# Nanobody design against ribosomal protein bS20

The target was small ribosomal subunit protein bS20, a small, basic protein that binds ribosomal RNA in bacteria. The binder was a 123-residue nanobody (VHH).

Target sequence: MATHRSAEKRDRQNKKRRARNAAVKSQTKTEIKKVLAAVESKDGESSERALKAAVRVIKKAASKGVYHKNNASRKVSRLTRKVAALKKA

Starting nanobody: QVQLVETGGGLVQAGGSLRLSCVASGGTSDVFLMGWFRQAPGKERDFVAGILLNDGTTYYQDSVKGRFTISRDNAKNTVYLQMNSLKPEDTAVYYCKALSLDDYDDDAYDSVWGRGTLVTVSS

Structure prediction before any mutation:
């Protein structure tokens, strides 16, 4: 049942999953940084574009299990509020 | 934790140039954005320029585009603001600001301000 070949297969799959998850987290952090930078620069148009890109990447990361669903929703909500606050100012 | 020190302010005639420096020290590994703000007497602190430290993308207030250049030296944890064609309207205290992401929560950030450096542009 649980053989040497089964253990090797699980090990290879775990290594691949960890590498993918690290890449997805890195991409997500990059997109979040772009939102924060655009908001700091007071550029509403760039902030909205950056937000859309970040939301897409955050939701994709959640669908892949990299973030919990509730964590992803919180990230989206916080970024959306920062961009919305810029429009009111 | 992170500390910012601005230098390079001073008095200059209109049309002149100054170069501001901002040196970051302390736990700087998570700093992802550094930039400059300025505050003229009686006014709110206003964005001037910023730079993303990972790829060097720059941001400028419209009134300074073409006159000011932000740059970085990552080895020295230093960001520069080259200010050319200075006008009396550029007179302000210039503050460096740094943003860092929280290790626990990558959608939260901390910000730190420098002490400021005075730039006076006389006509």
């Amino acid at each position: 049942m649980a053989t040497h070949r089964s253990a090797e297969k699980r090990d290879r799959q775990n290594k691949k999953r960890r590498a993918r998850n690290a890449a997805v987290k890195s991409q997500t952090k990059t997109e979040i940084k772009k939102v924060l930078a655009a908001v700091e620069s007071k550029d509403g148009e760039s902030s909205e574009r950056a937000l859309k890109a970040a939301v897409r990447v955050i939701k994709k990361a959640a669908s892949k299990g990299v973030y919990h669903k509730n964590n992803a929703s919180r990230k989206v909500s916080r970024l959306t509020r920062k961009v919305a606050a810029l429009k009111k100012a | 934790q992170v500390q910012l020190v601005e230098t390079g302010g001073g008095l200059v005639q209109a049309g002149g140039s100054l170069r501001l420096s901002c040196v970051a020290s302390g736990g700087t590994s998570d700093v992802f954005l550094m930039g400059w703000f300025r505050q003229a007497p009686g006014k709110e602190r206003d964005f001037v320029a910023g730079i993303l430290l990972n790829d060097g993308t720059t941001y400028y207030q419209d009134s300074v585009k073409g006159r000011f250049t932000i740059s970085r030296d990552n080895a020295k944890n230093t960001v520069y603001l080259q200010m050319n064609s200075l006008k009396p309207e550029d007179t302000a205290v210039y503050y460096c600001k740094a943003l860092s992401l929280d290790d626990y929560d990558d959608d939260a950030y901390d910000s730190v301000w420098g002490r400021g450096t005075l730039v006076t542009v006389s006509s």

The site was mostly helical. One stretch of the target, K29 to S41, presented lysines and the acidic E40 alongside the nonpolar I32, L36 and A37. Another contributed K75, R78, L79 and K82, while K42, D43 and Y67 lay in loops. Numbering is sequential along each chain, with no antibody scheme applied.

All structures and binding outcomes here are in silico predictions from a model, not measurements. Each mutant was built on the best design so far, called the reference, and compared with it.

## 1. F32->E

In the starting nanobody, F32 of CDR1 rested against the target's K33 and L36. Replacing it with glutamate made predicted binding far weaker, and the edit was dropped.

The model could not place this mutant reliably, so there were no new contacts to inspect. A carboxylate might seem a natural partner for a lysine, but the ring had probably covered the leucine and the hydrocarbon stem of the lysine, which glutamate would do poorly.

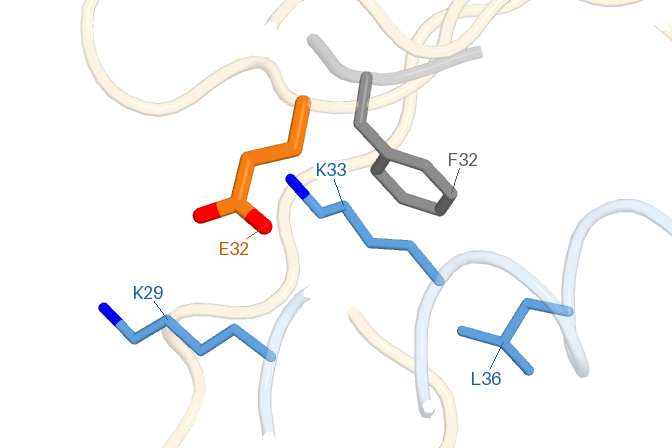
The F32->E edit near target K29, K33 and L36, with the old side chain in gray, the new one in orange and target residues in blue. In every panel, a dashed line is a polar contact in that particular model; only those that persist from model to model count as bonds in the text.

## 2. F32->M/D106->E/D107->Y

This mutant paired an edit at F32 with two in CDR3. Binder D106 had touched target K29, hydrogen-bonded to Y67 and formed a salt bridge with K75. Binder D107 had bridged to target R74 and R78 while lying against K75. The mutant scored far below the reference and was discarded.

No dependable pose emerged. Losing the ring at 32 or the charge at 107 could have mattered, but the three edits could not be judged separately.

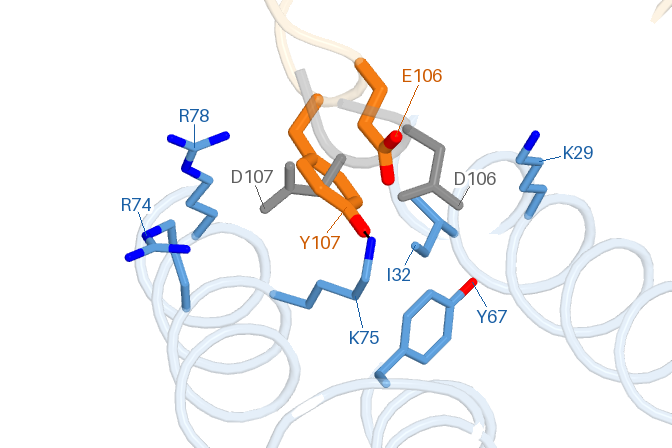
The D107->Y and D106->E edits with target K29, I32, Y67, R74, K75 and R78.

## 3. F32->Y/Y59->I/L101->A

Each CDR received an edit. Binder F32 had contacted target K33 and L36, Y59 in CDR2 had lain over target A37 and S41, and L101 in CDR3 had touched target K33. The combination ranked far lower and was not kept.

Its placement on the target was again uncertain. Two side chains had shrunk and another had gained a hydroxyl, so a poorer fit along the helix was plausible, though no single edit could be blamed.

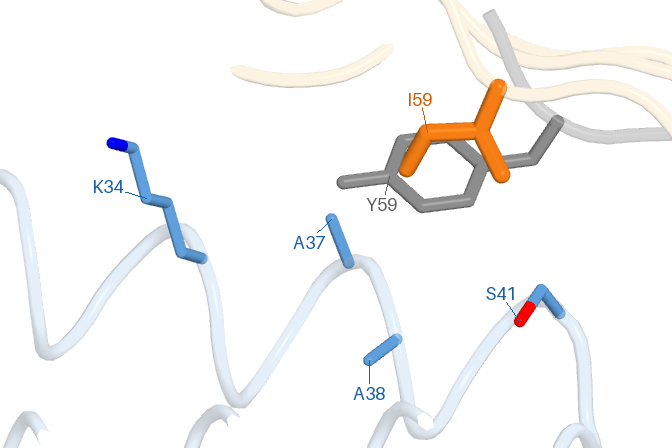
The Y59->I edit with target K34, A37, A38 and S41.

## 4. F32->D/D105->E/D106->H

Binder D105 in CDR3 had formed salt bridges with target R74, K75 and R78. It was changed along with its neighbor D106, which reached target K29, Y67 and K75, and with F32, the ring over target K33 and L36. The mutant underperformed the reference in silico by a wide margin, and the starting design stayed in place.

The nanobody shifted on the target. Its D32 formed salt bridges with target K29 and K33 but left L36, while E105 and H106 only grazed target K75. Binder L52 also came away from target A37. The new ion pairs apparently could not offset the lost packing and CDR3 contacts.

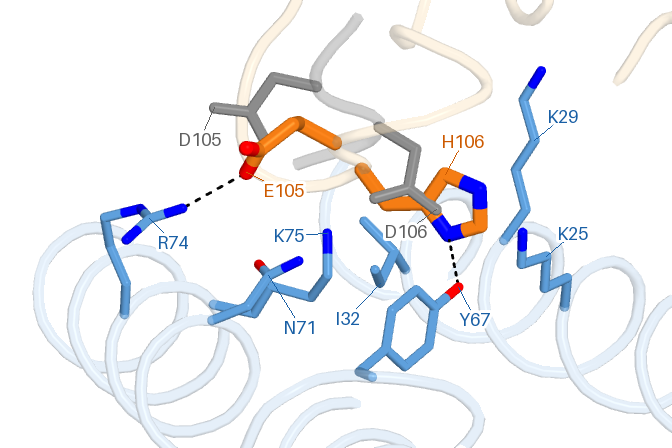
The D106->H and D105->E edits with target K25, K29, I32, Y67, N71, R74 and K75.

## 5. D107->T

Binder D107, the CDR3 aspartate that paired with target R74 and R78 and lay against K75, became a threonine. Predicted binding was stronger, and this mutant became the reference.

T107 nestled against target K75 and L79 and made a backbone hydrogen bond to K82. Elsewhere, binder N54 gained a hydrogen bond to target T30 and D55 a salt bridge with K34. Binder F37 replaced F47 against target E40, and D105 lost its bridge to R74. Despite the surrounding positive charge, this spot seemed to suit a small neutral side chain whose methyl group could meet a leucine and a lysine stem.

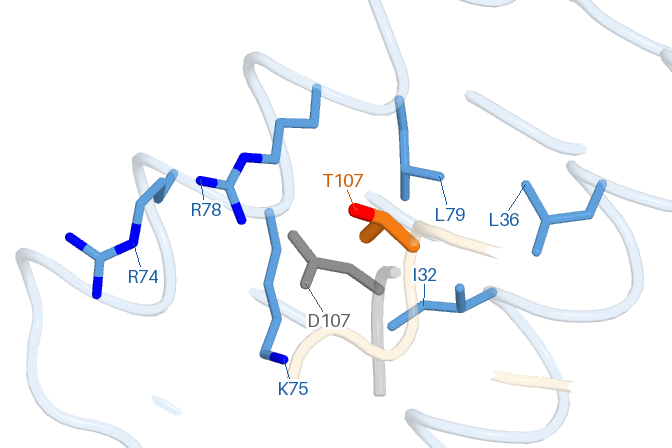
The D107->T edit with target I32, L36, R74, K75, R78 and L79.

## 6. F32->Y

The only change was a hydroxyl added to binder F32, which still sat against target K33 and L36. The mutant ranked lower than the reference and was set aside.

Y32 kept the same partners. Binder T107 picked up target I32, while L52 lost target K33 and N54 lost its hydrogen bond to T30. These small changes did not clearly explain the result. The hydroxyl found no polar partner, and together with the glutamate result this suggested a preference for a wholly nonpolar ring.

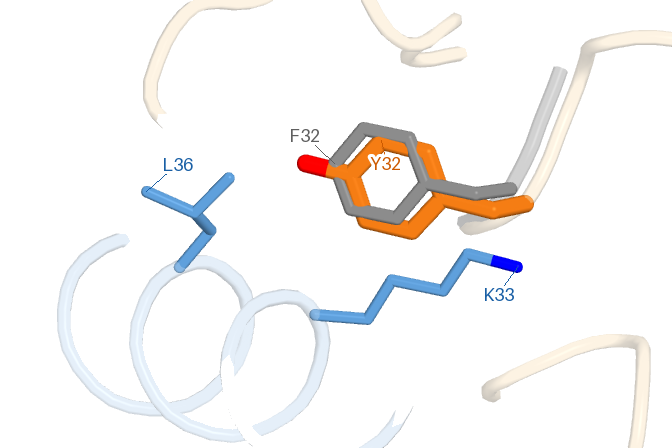
The F32->Y edit with target K33 and L36.

## 7. D106->P/T107->D/D110->Y

All three edits fell in CDR3. Binder D106 had a salt bridge with target K75, T107 touched target K75, L79 and K82, and D110 had no lasting contact. The mutant scored below the reference, and none of its edits was retained.

Neither P106 nor Y110 engaged the target. The restored D107 bridged to target K75 but lacked threonine's contacts with L79 and K82. Binder F37 and K97 lost packing against target E40, and D55 lost its bridge to K34. Undoing the earlier gain at 107 was a likely contributor, although proline may also have constrained the loop.

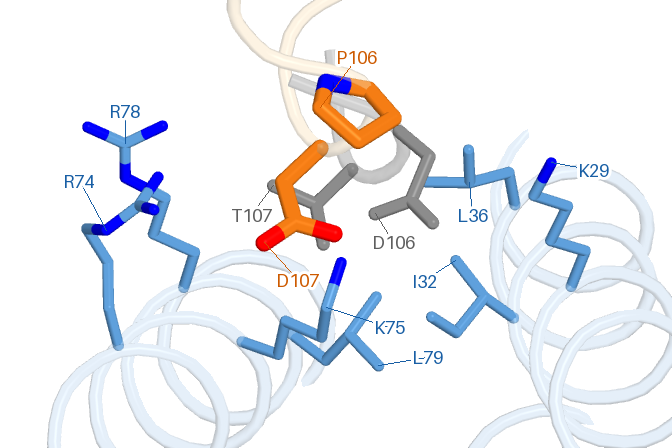
The T107->D and D106->P edits with target K29, I32, L36, R74, K75, R78 and L79.

## 8. T107->G

Glycine removed the side chain that binder T107 had set against target K75 and L79, next to its backbone bond with K82. Predicted binding weakened, so threonine stayed.

G107 merely brushed target K75, R78 and K82. Binder D106 and Y109 gained contacts with target K29 and K82 respectively, but L52 and N54 lost theirs with K34 and T30. Threonine's benefit therefore seemed to go beyond removing a charge: it probably filled the space by target L79 and may have steadied the loop.

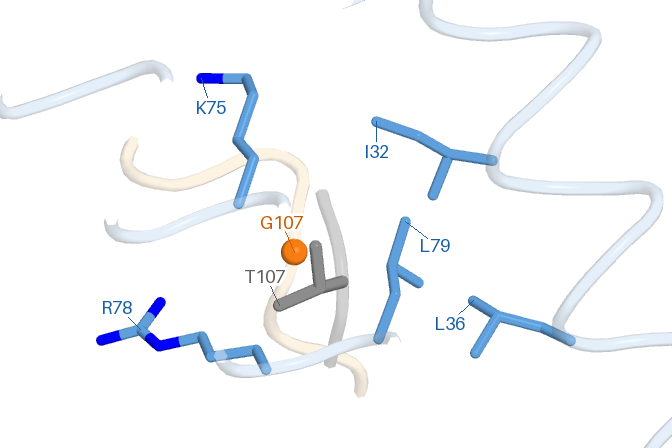
The T107->G edit with target I32, L36, K75, R78 and L79.

## 9. T107->Y

Here a large aromatic residue took the place of binder T107 beside target K75 and L79. It underperformed the reference in silico and was not adopted.

Y107 reached target I32, K75, R78 and L79 and hydrogen-bonded to the backbone of K75. However, the bond to target K82 was gone, binder D105 lost its packing against R78, and D55 lost its salt bridge with K34. The ring may have won its extra contacts by displacing its neighbors. With glycine and aspartate also behind threonine, the position appeared to favor a compact, uncharged side chain.

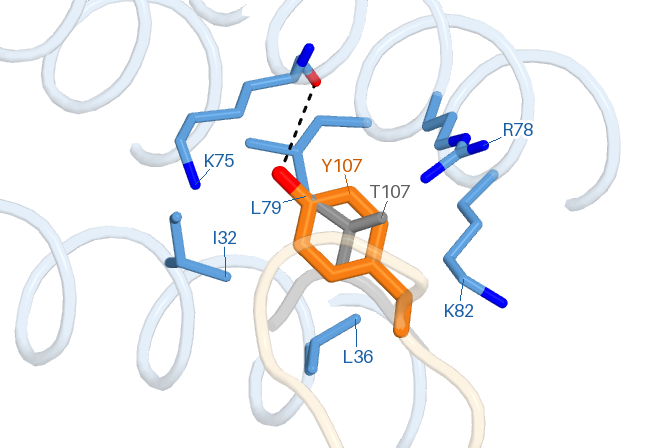
The T107->Y edit with target I32, L36, K75, R78, L79 and K82.

## 10. L101->W

Binder L101 in CDR3 made only glancing contact with target K33 in this reference. With tryptophan there, the design ranked lower, and leucine was kept.

W101 lay against target K29 and K33, and binder Y59 and T107 gained contacts with target S41 and I32 respectively. Meanwhile, CDR2 residues L52 and D55 let go of target K34, and N54 let go of T30. The bulky ring may have nudged the nanobody out of its preferred seating, though the contacts alone did not settle the cause.

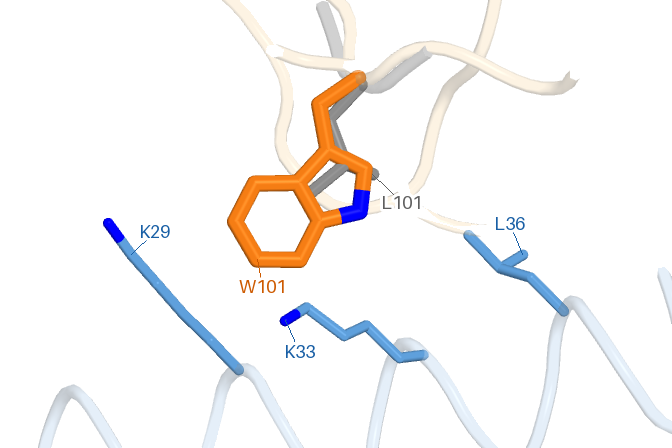
The L101->W edit with target K29, K33 and L36.

## 11. L101->V

The same leucine, just within reach of target K33, was shortened to valine. Predicted binding was essentially unchanged, and the reference stood.

V101 made no persistent contact with the target, which suggested that leucine had contributed little. Binder N54 and D55 lost their links to target T30 and K34 here too, this time at no evident cost. Those links were probably dispensable, and their loss alone was unlikely to account for the tryptophan result.

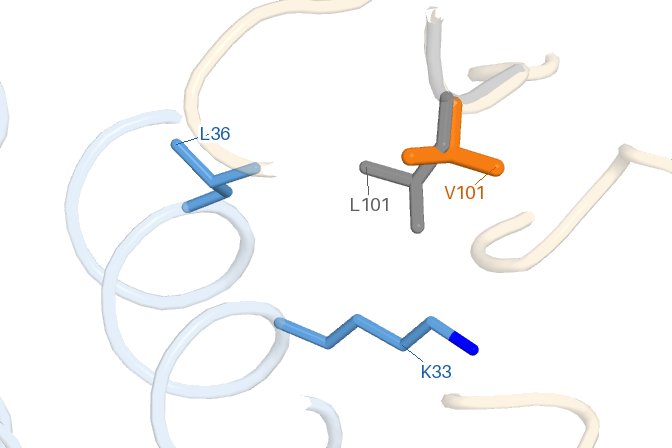
The L101->V edit with target K33 and L36.

## 12. D106->E

Binder D106, which held a salt bridge with target K75, was lengthened by one methylene group. The mutant scored level with the reference and did not replace it.

E106 preserved the bridge and also touched target K29. The position seemed to have room for a longer side chain, but the added reach brought no predicted benefit.

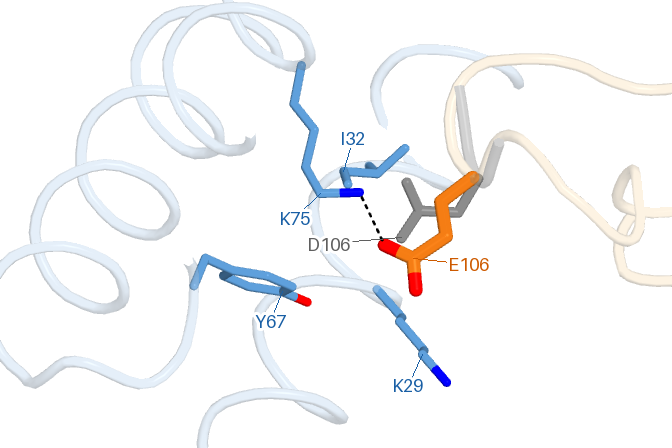
The D106->E edit with target K29, I32, Y67 and K75.

## 13. T57->E

Binder T57 in CDR2 lay at the fringe of the interface, in faint contact with target K34. The glutamate mutant ranked about the same as the reference, so the edit was not carried forward.

E57 formed a salt bridge with target K34, while binder T107 gained target I32 and N54 lost its bond to T30. An ion pair at an exposed edge competes with water, which may explain why this one added so little.

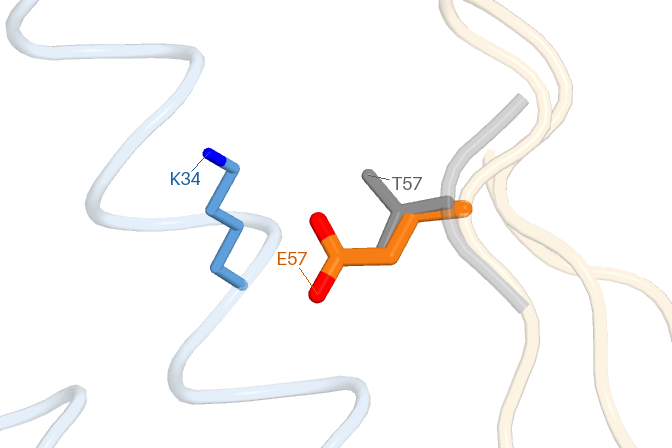
The T57->E edit with target K34.

## 14. L33->Y

Binder L33 in CDR1 sat against target A37 and E40. Tyrosine at this position outperformed the reference in silico, and the mutant became the new reference.

Y33 retained both contacts and added a hydrogen bond to target S41. Nearby, binder F47 gained target K42 and Y59 gained S41, while T107 touched target I32. The links from binder N54 and D55 to target T30 and K34 disappeared. Alanine's small side chain probably left room for a ring, and unlike the hydroxyl added at binder position 32, this one found a partner.

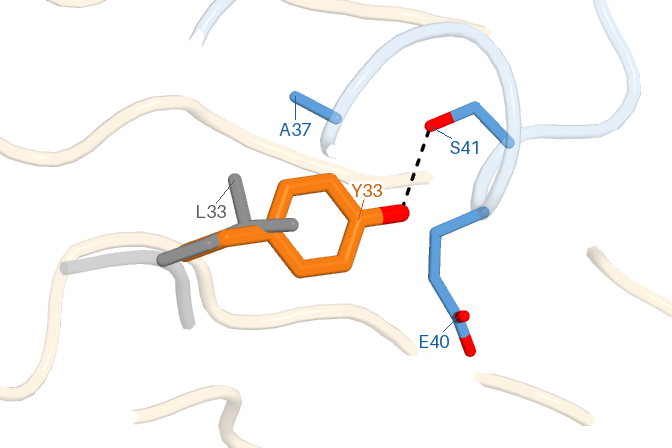
The L33->Y edit with target A37, E40 and S41.

## 15. S100->M/A108->T/Y109->A

These edits were all in CDR3. Binder S100 had no regular contact with the target, A108 skimmed target L36, and Y109 lay against L36 and hydrogen-bonded to E40. The mutant scored above the reference and took its place, with all three edits carried forward.

M100 still did not engage the target. T108 lightly touched target L36 and K82, and A109 kept only a faint contact with L36. Binder L101 gained target K29, while T107 lost I32. The contacts did not explain the improvement. A change in the loop's shape or internal packing was possible, but no edit could be credited individually.

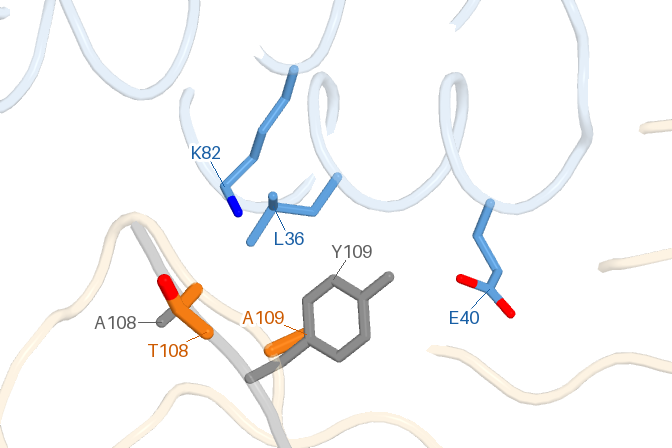
The Y109->A and A108->T edits with target L36, E40 and K82.

## 16. F32->L/L52->Q/L99->N

Three nonpolar binder residues were replaced: F32 over target K33 and L36, L52 of CDR2 over target K34 and A37, and L99 of CDR3 beside target E40. Predicted binding was much weaker, and the reference was retained.

L32 reached target K33 but not L36, and Q52 kept A37 but not K34. N99 stayed against target E40 and added a hydrogen bond to it, while binder L101 lost target K29. Thinner nonpolar coverage of the helix probably outweighed the new bond, although each edit's share was unknown.

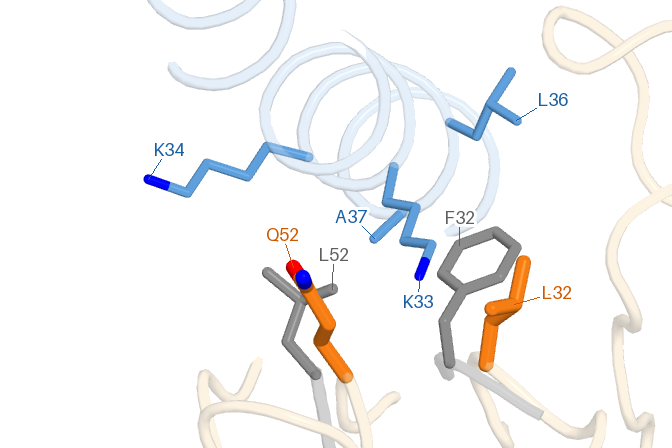
The L52->Q and F32->L edits with target K33, K34, L36 and A37.

## 17. F32->L/Y59->G/K97->P

Besides F32 at target K33 and L36, this mutant altered binder Y59, which now spanned target A37, A38, S41 and D43. It also altered K97, at the base of CDR3, which lay against target E40 and formed a salt bridge with it. The design ranked far lower and was dropped.

The model found no convincing arrangement for the complex. Two rings and a charge pair had gone at once, and proline may have distorted the base of the loop. Any of these could have contributed.

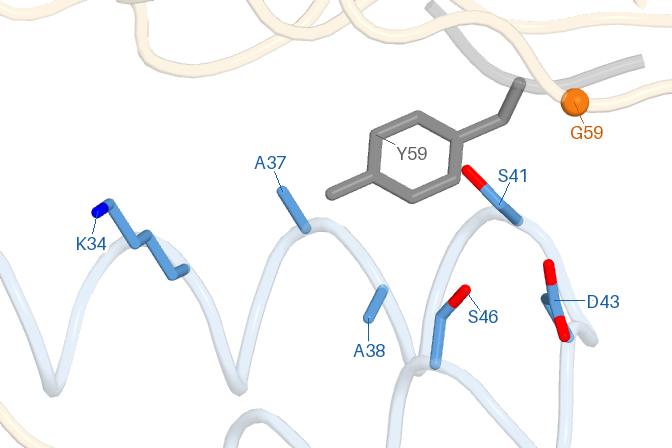
The Y59->G edit with target K34, A37, A38, S41, D43 and S46.

## 18. D106->R

This edit reversed the charge of binder D106, the salt-bridge partner of target K75. The mutant performed on a par with the reference in silico, and aspartate was kept.

R106 lost the bridge and sat near the like-charged target K29, while binder T108 gained a hydrogen bond to target K82. That bond may have offered some compensation. Since glutamate had also made little difference, the simpler reading was that charge at 106 mattered little.

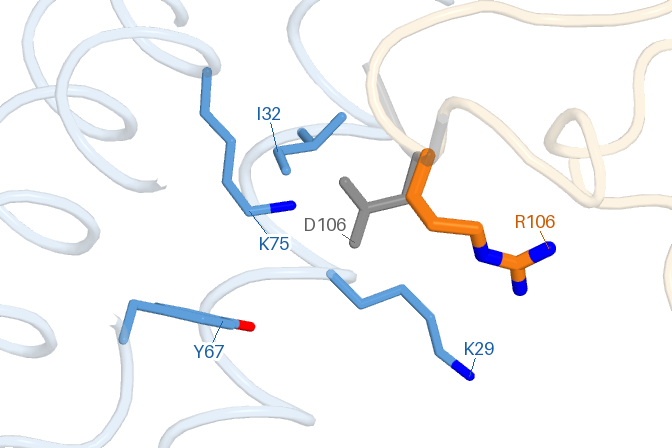
The D106->R edit with target K29, I32, Y67 and K75.

## 19. F32->I/G50->Y/D106->R

The charge reversal at D106, beside target K75, was combined with two other edits. Binder F32 had covered target K33 and L36, and G50 in CDR2 had been in marginal contact with target S41. The mutant scored far below the reference and was discarded.

No trustworthy pose was obtained. Arginine at 106 had been tolerated alone, so suspicion fell on the other two edits. Isoleucine removed the ring at 32, and tyrosine at 50 may have crowded the region around target S41.

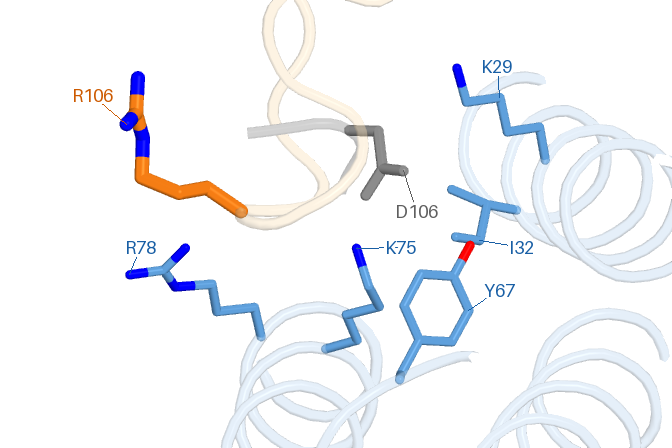
The D106->R edit with target K29, I32, Y67, K75 and R78, shown with the mutant laid onto the earlier design's pose.

## The final design

Mutant 15 was the best design overall. It carried L33->Y/S100->M/D107->T/A108->T/Y109->A, ranked far above the starting nanobody and had a confidently predicted interface.

Final sequence: QVQLVETGGGLVQAGGSLRLSCVASGGTSDVFYMGWFRQAPGKERDFVAGILLNDGTTYYQDSVKGRFTISRDNAKNTVYLQMNSLKPEDTAVYYCKALMLDDYDDTTADSVWGRGTLVTVSS

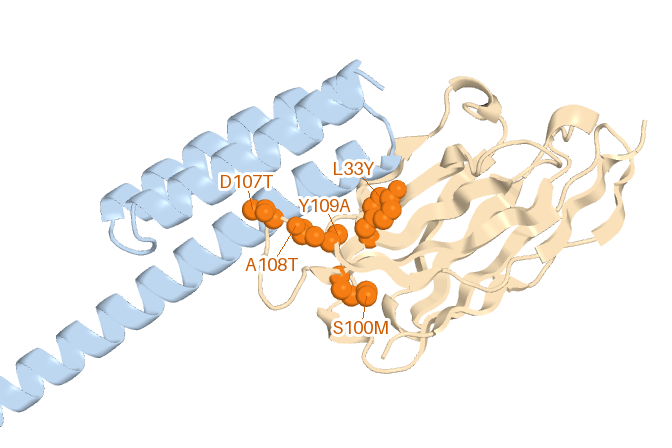
The whole final complex, with the target in pale blue, the binder in pale orange and the side chains that differ from the start as orange spheres.

## What the predictions favored

Although the target was rich in positive charge, the predictions favored well-fitted packing over added salt bridges. The clearest preference was for phenylalanine at binder position 32, against target K33 and L36. Every mutant that replaced it ranked lower, though only glutamate and tyrosine were tested alone. At binder position 33, tyrosine was favored over leucine, covering target A37 and E40 and hydrogen-bonding to S41. At 107, a compact, neutral threonine against target K75 and L79 outperformed aspartate, glycine and tyrosine.

The rest of the modelled interface rested on binder L52 and Y59 around target A37, framework F47 at target S41 and K42, and binder F37, K97 and L99 around target E40. Binder D105 paired with target R78. These residues were edited only in combinations or not at all, so keeping them was prudent but their individual importance was unproven. The same caution applied to M100, T108 and A109, which helped as a set.

Binder position 106 tolerated either charge, 57 accepted glutamate without gain, and 101 accepted valine. The predictions argued against losing the phenyl ring at 32, putting bulky aromatics at 101 or 107, and trading nonpolar contact along the helix for new polar bonds.